# Designing a minibinder against a UPF0033 domain-containing protein

The target is a UPF0033 domain-containing protein from unclassified Candidatus Omnitrophota.

Target sequence: MPIIPKLRVDHSLDVRGVARPESYRKAVAQLQAMEENEVLELHLDEGEALNTIPYGLRAEGHEILISEPATTGVRLLVRKRALLT

Starting binder sequence: SLSAAEKIAVIDALLKGANFIEDKKDRKRVKRLLRALKRKVKSGGKVTLQQLVDNVHRVAINADDKGLKKFRAFFRKKIKGRPGAKELLAAADA

The predicted pose of the binder on its target:
């Protein structure tokens, strides 16, 4: 049985109520400032943001560790990884 | 599964579609990343349909409302009838 390490949150960013493309730009900027393997907690609205931002961040090369409902919107945990070379 | 040539055609459509991204810095960054993805396909690297779908999202989410409308119209025209079109167009319309 694999050991699942306890996840920690290194940074948090809330982009609920922020329209495209600024919501995504903020998330990318935060991830660019982070060290590899650090974890960003990202708060998104349901709808367009949830349907697009996680996949864009995956295209950036980051890992989506958790996606779960929050009191309002959705809570993502995103691990910073190196981009394509 | 798509051939290398089919993947390159999708990436080329995304490169042209990225011109609808209004912000110059965002547009340059997205195009640089798409060119890297194209190089990976040309060198025999593994690029899945899902990675192409994720890159449709990346182009779309960097556009403002005006640019997104133009990207969707352009991309639909370029991708219609190609292998993977259903998945790729669903991403553009998200």
């Amino acid at each position: 049985m694999p050991i699942i390490p306890k996840l920690r949150v290194d940074h948090s960013l809330d982009v609920r109520g922020v329209a495209r493309p600024e919501s995504y730009r903020k998330a990318v900027a935060q991830l660019q400032a982070m060290e590899e393997n650090e974890v960003l907690e990202l708060h998104l609205d349901e709808g367009e943001a949830l349907n697009t931002i996680p996949y864009g961040l995956r295209a950036e090369g980051h890992e989506i560790l958790i996606s779960e409902p929050a009191t309002t919107g959705v809570r993502l945990l995103v691990r910073k990884r190196a981009l394509l070379t | 599964s798509l051939s290398a040539a089919e993947k390159i055609a999708v990436i080329d459509a995304l490169l042209k579609g990225a011109n609808f991204i209004e912000d110059k810095k965002d547009r340059k960054r997205v195009k640089r990343l798409l060119r890297a993805l194209k190089r990976k396909v040309k060198s025999g690297g593994k690029v899945t349909l899902q990675q192409l779908v994720d890159n449709v999202h990346r182009v779309a989410i960097n556009a403002d409302d005006k640019g997104l409308k133009k990207f969707r119209a352009f991309f639909r025209k370029k991708i219609k009838g190609r292998p993977g079109a259903k998945e790729l167009l669903a991403a553009a319309d998200a």

All structures and binding outcomes here are computed predictions, not experimental measurements.

## Step 1: R58M

R58M is predicted to bind more tightly than the starting design. In binder helix 3, the arginine forms a salt bridge with target E60 and a hydrogen bond to the backbone of target A59. Methionine gives up both but packs against these same residues, while binder L33 also comes to rest on E60. A flexible, nonpolar chain may suit this spot because it can be covered without shedding tightly held water. This variant becomes the parent, the best design so far and the base for further replacements.

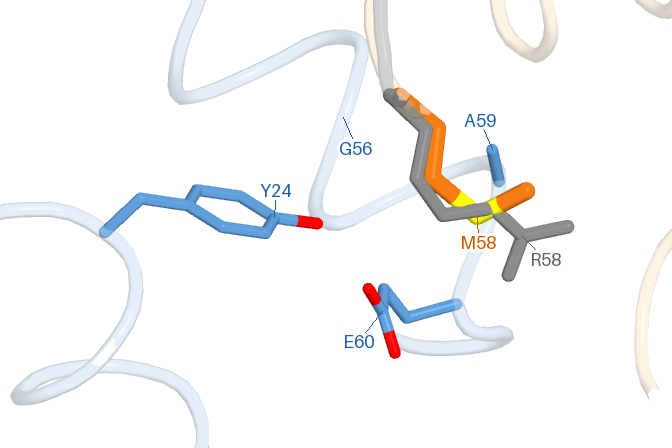
R58M beside target A59 and E60, with the old side chain in gray, the new one in orange and target residues in blue. These views use one predicted model apiece and draw its polar contacts as dashes; the description keeps to bonds found in a majority of the models.

## Step 2: M58F

M58F is predicted to bind much more weakly. Phenylalanine keeps the contacts with target A59 and E60 and adds Y24 and G56, but binder D54 loses its packing against target R58. The rigid ring may nudge helix 3 out of position, so that touching more of the target gives a poorer fit. The parent keeps M58.

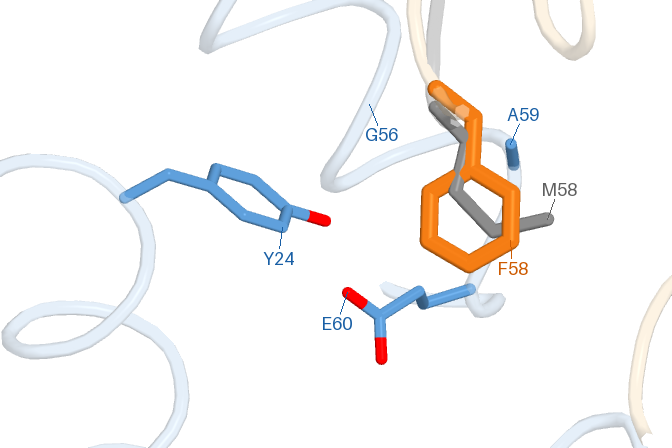
M58F with target Y24, G56, A59 and E60.

## Step 3: A94F

With A94F, predicted binding is essentially unchanged. The binder's C-terminal alanine only grazes target E48, N51 and T52, whereas phenylalanine packs on E48 and T52. A ring on a presumably mobile chain end seems to gain little from this polar patch, and it is not kept.

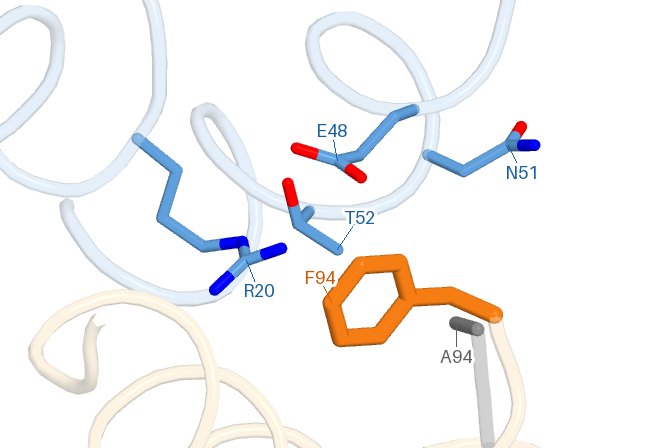
A94F near target E48, N51 and T52.

## Step 4: A36L/R39F/H57E/M58A

A36L/R39F/H57E/M58A is far less likely to bind, by the model. Binder L36 reaches target L83 and T85, position 39 still makes no lasting contact, and E57 lies against target T52 and Y55. Alanine at 58 is too short to replace methionine's packing on target A59 and E60. That loss is a plausible cause, though the replacements cannot be separated. The parent stands.

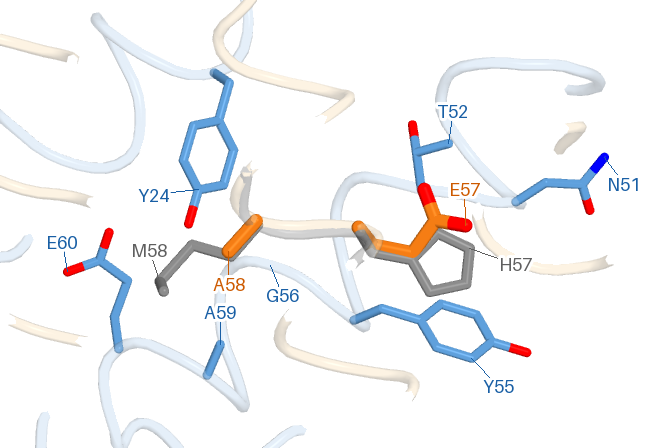
H57E and M58A with target T52, Y55, A59 and E60.

## Step 5: H57I/M58F/A63F/L68F

H57I/M58F/A63F/L68F is predicted to impair binding severely. Binder I57 packs on target T52 and Y55, F63 retains the backbone hydrogen bond to target R20, and F68 only brushes that arginine. F58 again spreads toward target Y24 and G56, while binder D54 and N62 lose packing on target R58 and Y24, respectively. M58F was damaging alone and could account for this result. The set is dropped.

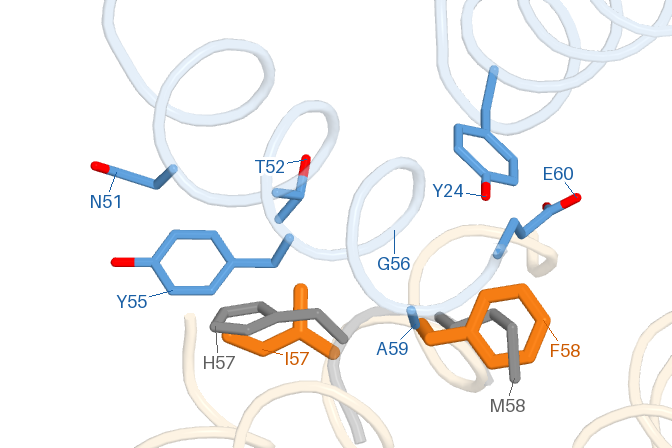
M58F and H57I with target Y24, T52, Y55, G56 and A59.

## Step 6: D26N/R35K/I61L/N62T

D26N/R35K/I61L/N62T is predicted to improve binding. Binder N26 packs on target R25 in place of the aspartate's salt bridge, and binder E22 takes over the charge pairing. L61 keeps isoleucine's contacts with target Y24, T52 and I53, though not R20. T62 trades packing on Y24 for a backbone hydrogen bond to R25, and position 35 stays out of contact.

Nearby, binder A60 gains a backbone hydrogen bond to target R20, and binder D64 packs on target P21. The end of helix 3 may be better seated, but no single replacement can take the credit. All four are carried forward in the new parent.

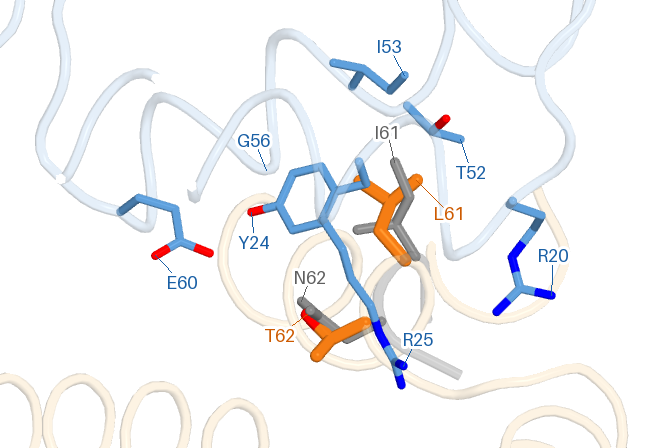
I61L and N62T with target R20, Y24, R25, T52 and I53.

## Step 7: D23Y/R29Y/H57Y/L68W

D23Y/R29Y/H57Y/L68W leaves predicted binding about where it was. Binder Y57 and W68 preserve the packing on target T52/Y55 and R20, while Y23 points to no stable partner. Y29 abandons target V28 and the salt bridge to E60, joining binder R32 and L33 on target L84. Binder E22 and N26 let go of target R25. The gains may offset the losses, and the parent is retained.

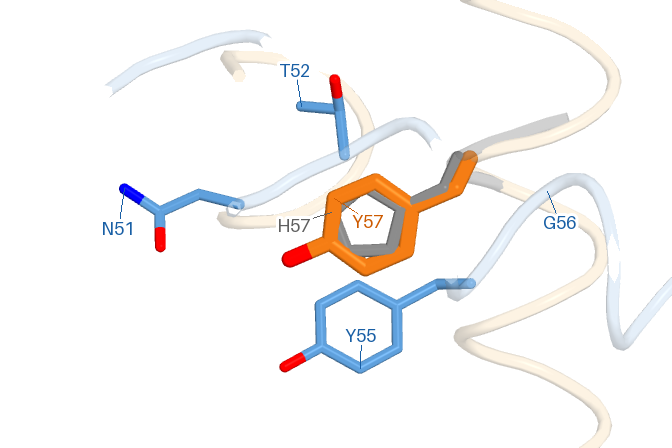
H57Y beside target T52 and Y55.

## Step 8: E22R

E22R makes no appreciable difference to predicted binding. The binder's loop glutamate pairs with target R25, while arginine has no persistent contact. Since even charge reversal is tolerated, this bridge probably contributes little, as is common for ion pairs exposed to water. E22 stays.

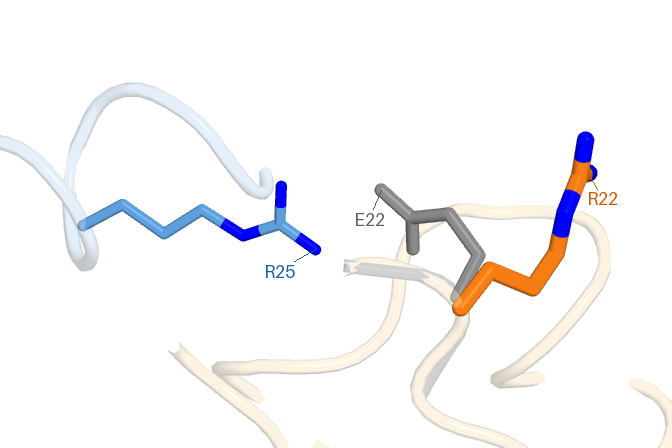
E22R near target R25.

## Step 9: L68F

The L68F variant is about as likely to bind as the parent, by the model. Both side chains pack from binder helix 4 onto target R20, although binder A63 loses its backbone hydrogen bond to that residue. An arginine can lie against either an aliphatic chain or a ring, which may explain the tolerance. Leucine is kept.

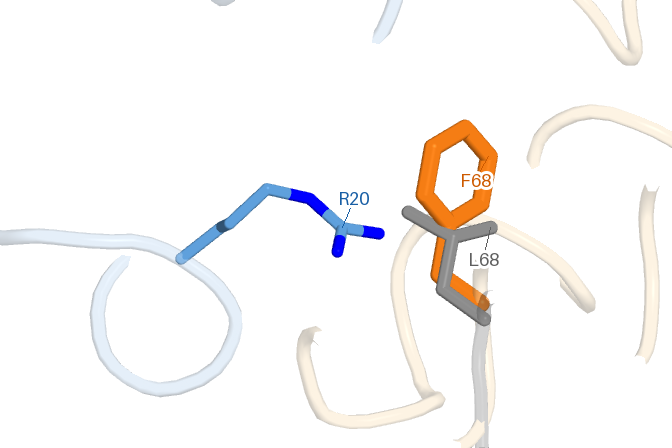
L68F against target R20.

## Step 10: L61G

L61G is predicted to bind about as tightly as the parent. Binder L61 packs on target Y24, T52 and I53, whereas glycine only skims R20, P21, Y24 and T52. The contacts do not explain why removing this side chain costs so little, a warning that a well-packed residue need not be essential. The parent keeps L61.

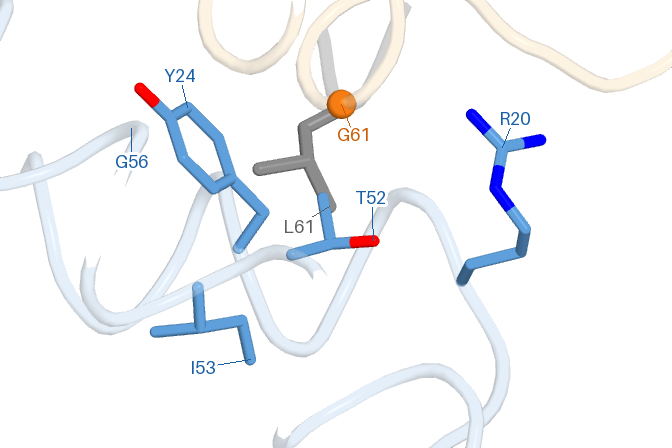
L61G with target R20, Y24, T52 and I53.

## Step 11: A63P

For A63P, the binding prediction holds level. The backbone hydrogen bond from this binder loop to target R20 survives, presumably through the carbonyl, since proline has no amide hydrogen. Binder L61 gains packing and a backbone hydrogen bond with R20, while binder D64 leaves target P21. The replacement is not adopted.

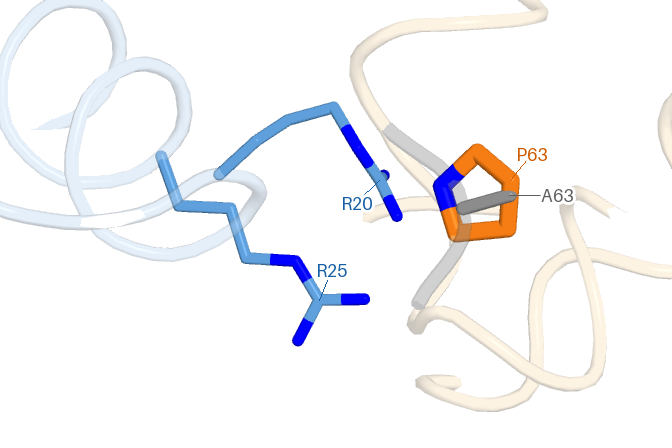
A63P near target R20 and R25.

## Step 12: D54Y/M58L/L61P/A63D

D54Y/M58L/L61P/A63D is predicted to bind far more weakly, and the binder shifts on the target. In the parent, binder D54 packs on target Y55, R58 and A59 and forms a salt bridge with R58. Tyrosine instead meets target Y24 and G56, and binder L58 also moves to Y24. Binder P61 and D63 have no stable contacts. The lost charge pair and a proline within helix 3 are both plausible causes. The parent is unchanged.

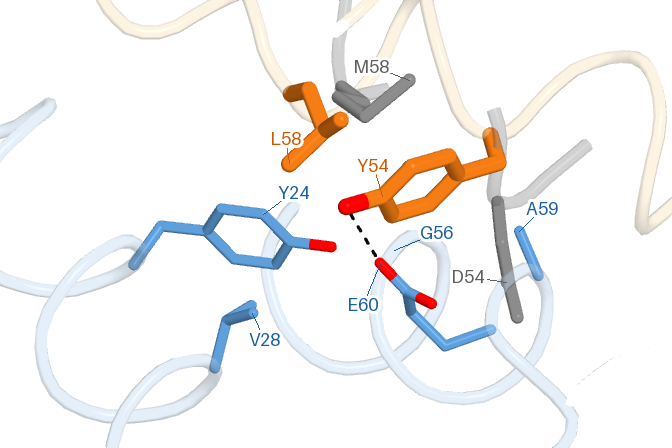
D54Y and M58L with target Y24, G56, A59 and E60, the old binder superimposed on the new pose.

## Step 13: I21K/R29L/D54Y/L68S

By the model, I21K/R29L/D54Y/L68S is much less likely to bind. The variant cannot be placed reliably, so its contacts are unknown. It removes the binder side chains that pair with target E60 and R58, shortens the one lying on R20, and puts a positive charge near R25. R29 was replaced without net cost in step 7, which casts more suspicion on D54Y without isolating it. The set is discarded.

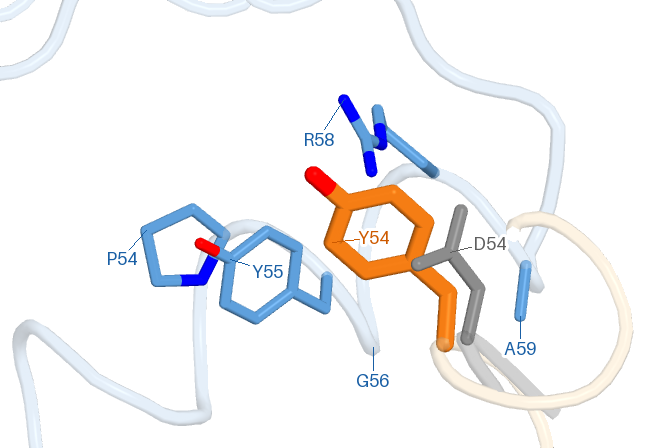
D54Y near target Y55, R58 and A59, the variant superimposed on the parent's pose.

## Step 14: N26S/R29K/L61K/D65Q

N26S/R29K/L61K/D65Q is predicted to impair binding greatly. Binder K29 maintains the bridge to target E60, but S26 and E22 lose target R25, and Q65 offers target R20 a hydrogen bond in place of a salt bridge. Binder K61 packs on target Y24 and T52, hydrogen-bonds to T52 and pairs with E48, yet also sits close to R20. Adding a positive charge beside this arginine while removing its acidic partner could outweigh the new bonds. The parent remains.

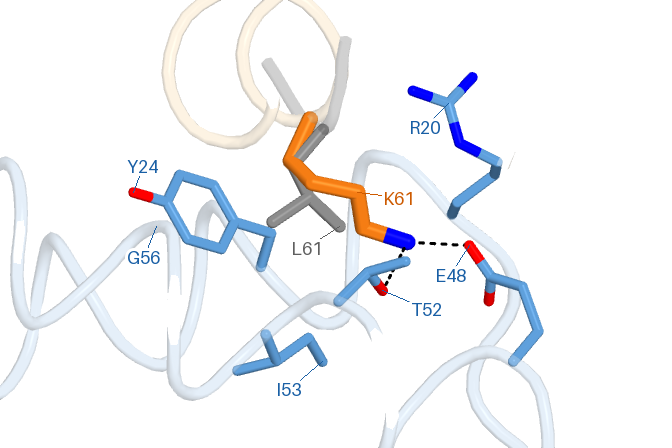
L61K among target R20, Y24, E48 and T52.

## Step 15: D23L/R29Y/D54P/A63V

With D23L/R29Y/D54P/A63V, binding is predicted to be much weaker. No trustworthy pose emerges. Binder positions 23, 29 and 63 have each tolerated other trials' changes, including R29Y itself, so D54P is the likeliest suspect. It removes the partner of target R58 and may distort helix 3. None of these replacements is kept.

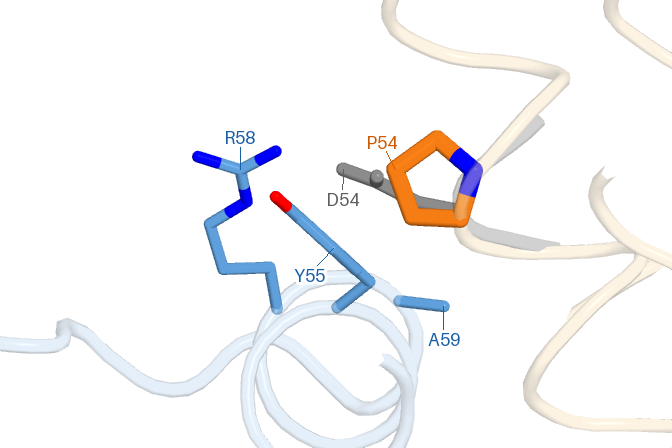
D54P near target Y55, R58 and A59, the variant overlaid on the parent's pose.

## Step 16: D54N/M58I/L61V/L68A

D54N/M58I/L61V/L68A is predicted to impair binding sharply. Again the binder's placement is uncertain. Asparagine keeps aspartate's size but lacks its charge for target R58, isoleucine and valine put branching next to the helix 3 backbone, and alanine has less reach toward target R20. Any of these might contribute, and the parent stays in place.

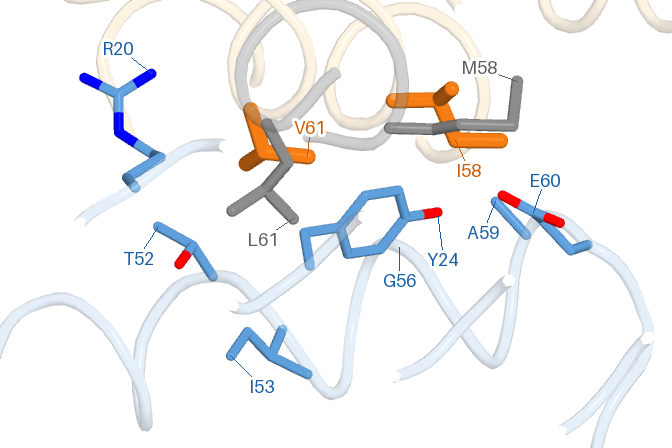
L61V and M58I with target Y24, T52, I53, A59 and E60.

## Step 17: I21P/E22T/L61F/A94I

The model makes I21P/E22T/L61F/A94I less likely to bind. Binder P21 and T22 make no lasting contact, binder D23 takes over the bridge to target R25, and I94 packs on target E48 and T52. F61 adds target S23 and L57 to leucine's contacts, while the backbone hydrogen bonds from binder A60 and T62 to target R20 and R25 disappear. The ring may prop the helix end away, though the loop replacements could also matter. The set is not carried forward.

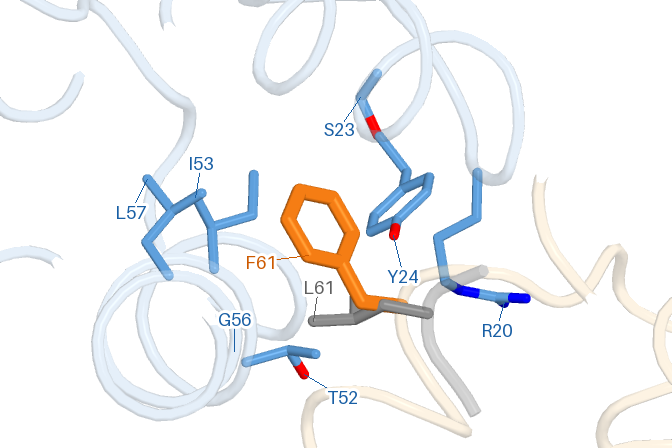
L61F with target S23, Y24, T52, I53 and L57.

## Step 18: L68M

L68M is predicted to leave binding much the same. Methionine packs on target R20 as leucine does, suggesting that this binder position needs no precise shape. The parent keeps L68.

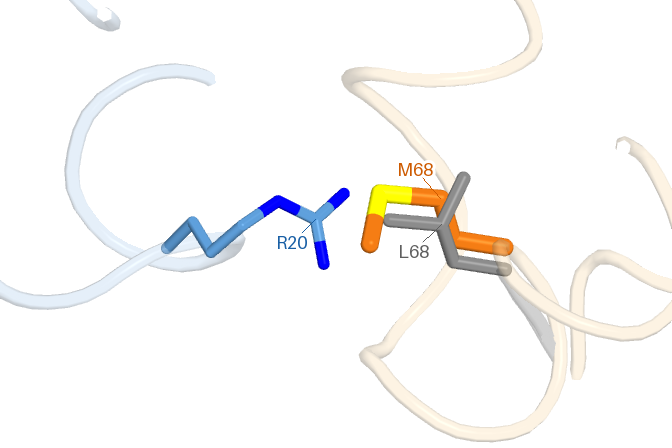
L68M beside target R20.

## The best design and what the target wants

The best design comes from step 6 and carries D26N/R35K/R58M/I61L/N62T. It is predicted to bind much more tightly than the starting design, with a confidently modelled interface.

Final binder sequence: SLSAAEKIAVIDALLKGANFIEDKKNRKRVKRLLKALKRKVKSGGKVTLQQLVDNVHMVALTADDKGLKKFRAFFRKKIKGRPGAKELLAAADA

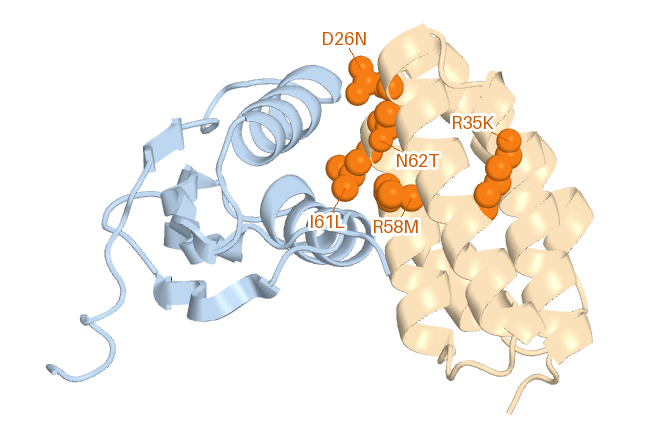
The final complex, with the target in pale blue, the binder in pale orange and side chains that differ from the start as orange spheres.

The predictions favor an interface built on binder helix 3. The clearest preference is at binder position 58, where flexible, uncharged methionine on target A59 and E60 beats arginine and far outperforms phenylalanine. They also favor keeping binder D54 opposite target R58: every variant without it fares much worse, although each has other replacements too. Binder position 57 covers target T52 and Y55 with histidine, and tyrosine appears acceptable. Leucine at 61 fits against target Y24, T52 and I53, but glycine does as well, so avoiding a poor fit may matter more than filling the space.

Around target R20 and R25, the favored design offers backbone hydrogen bonds from binder A60, T62 and A63, an acidic D65 and a sizeable nonpolar residue at 68, where leucine, methionine or phenylalanine serves. Binder R29 pairs with target E60 but seems replaceable, as does E22 at target R25, and extra bulk at 94 brings no predicted gain.

The predictions argue against phenylalanine at binder position 58 and, less conclusively, against phenylalanine at 61, proline within helix 3 and added positive charge near target R20.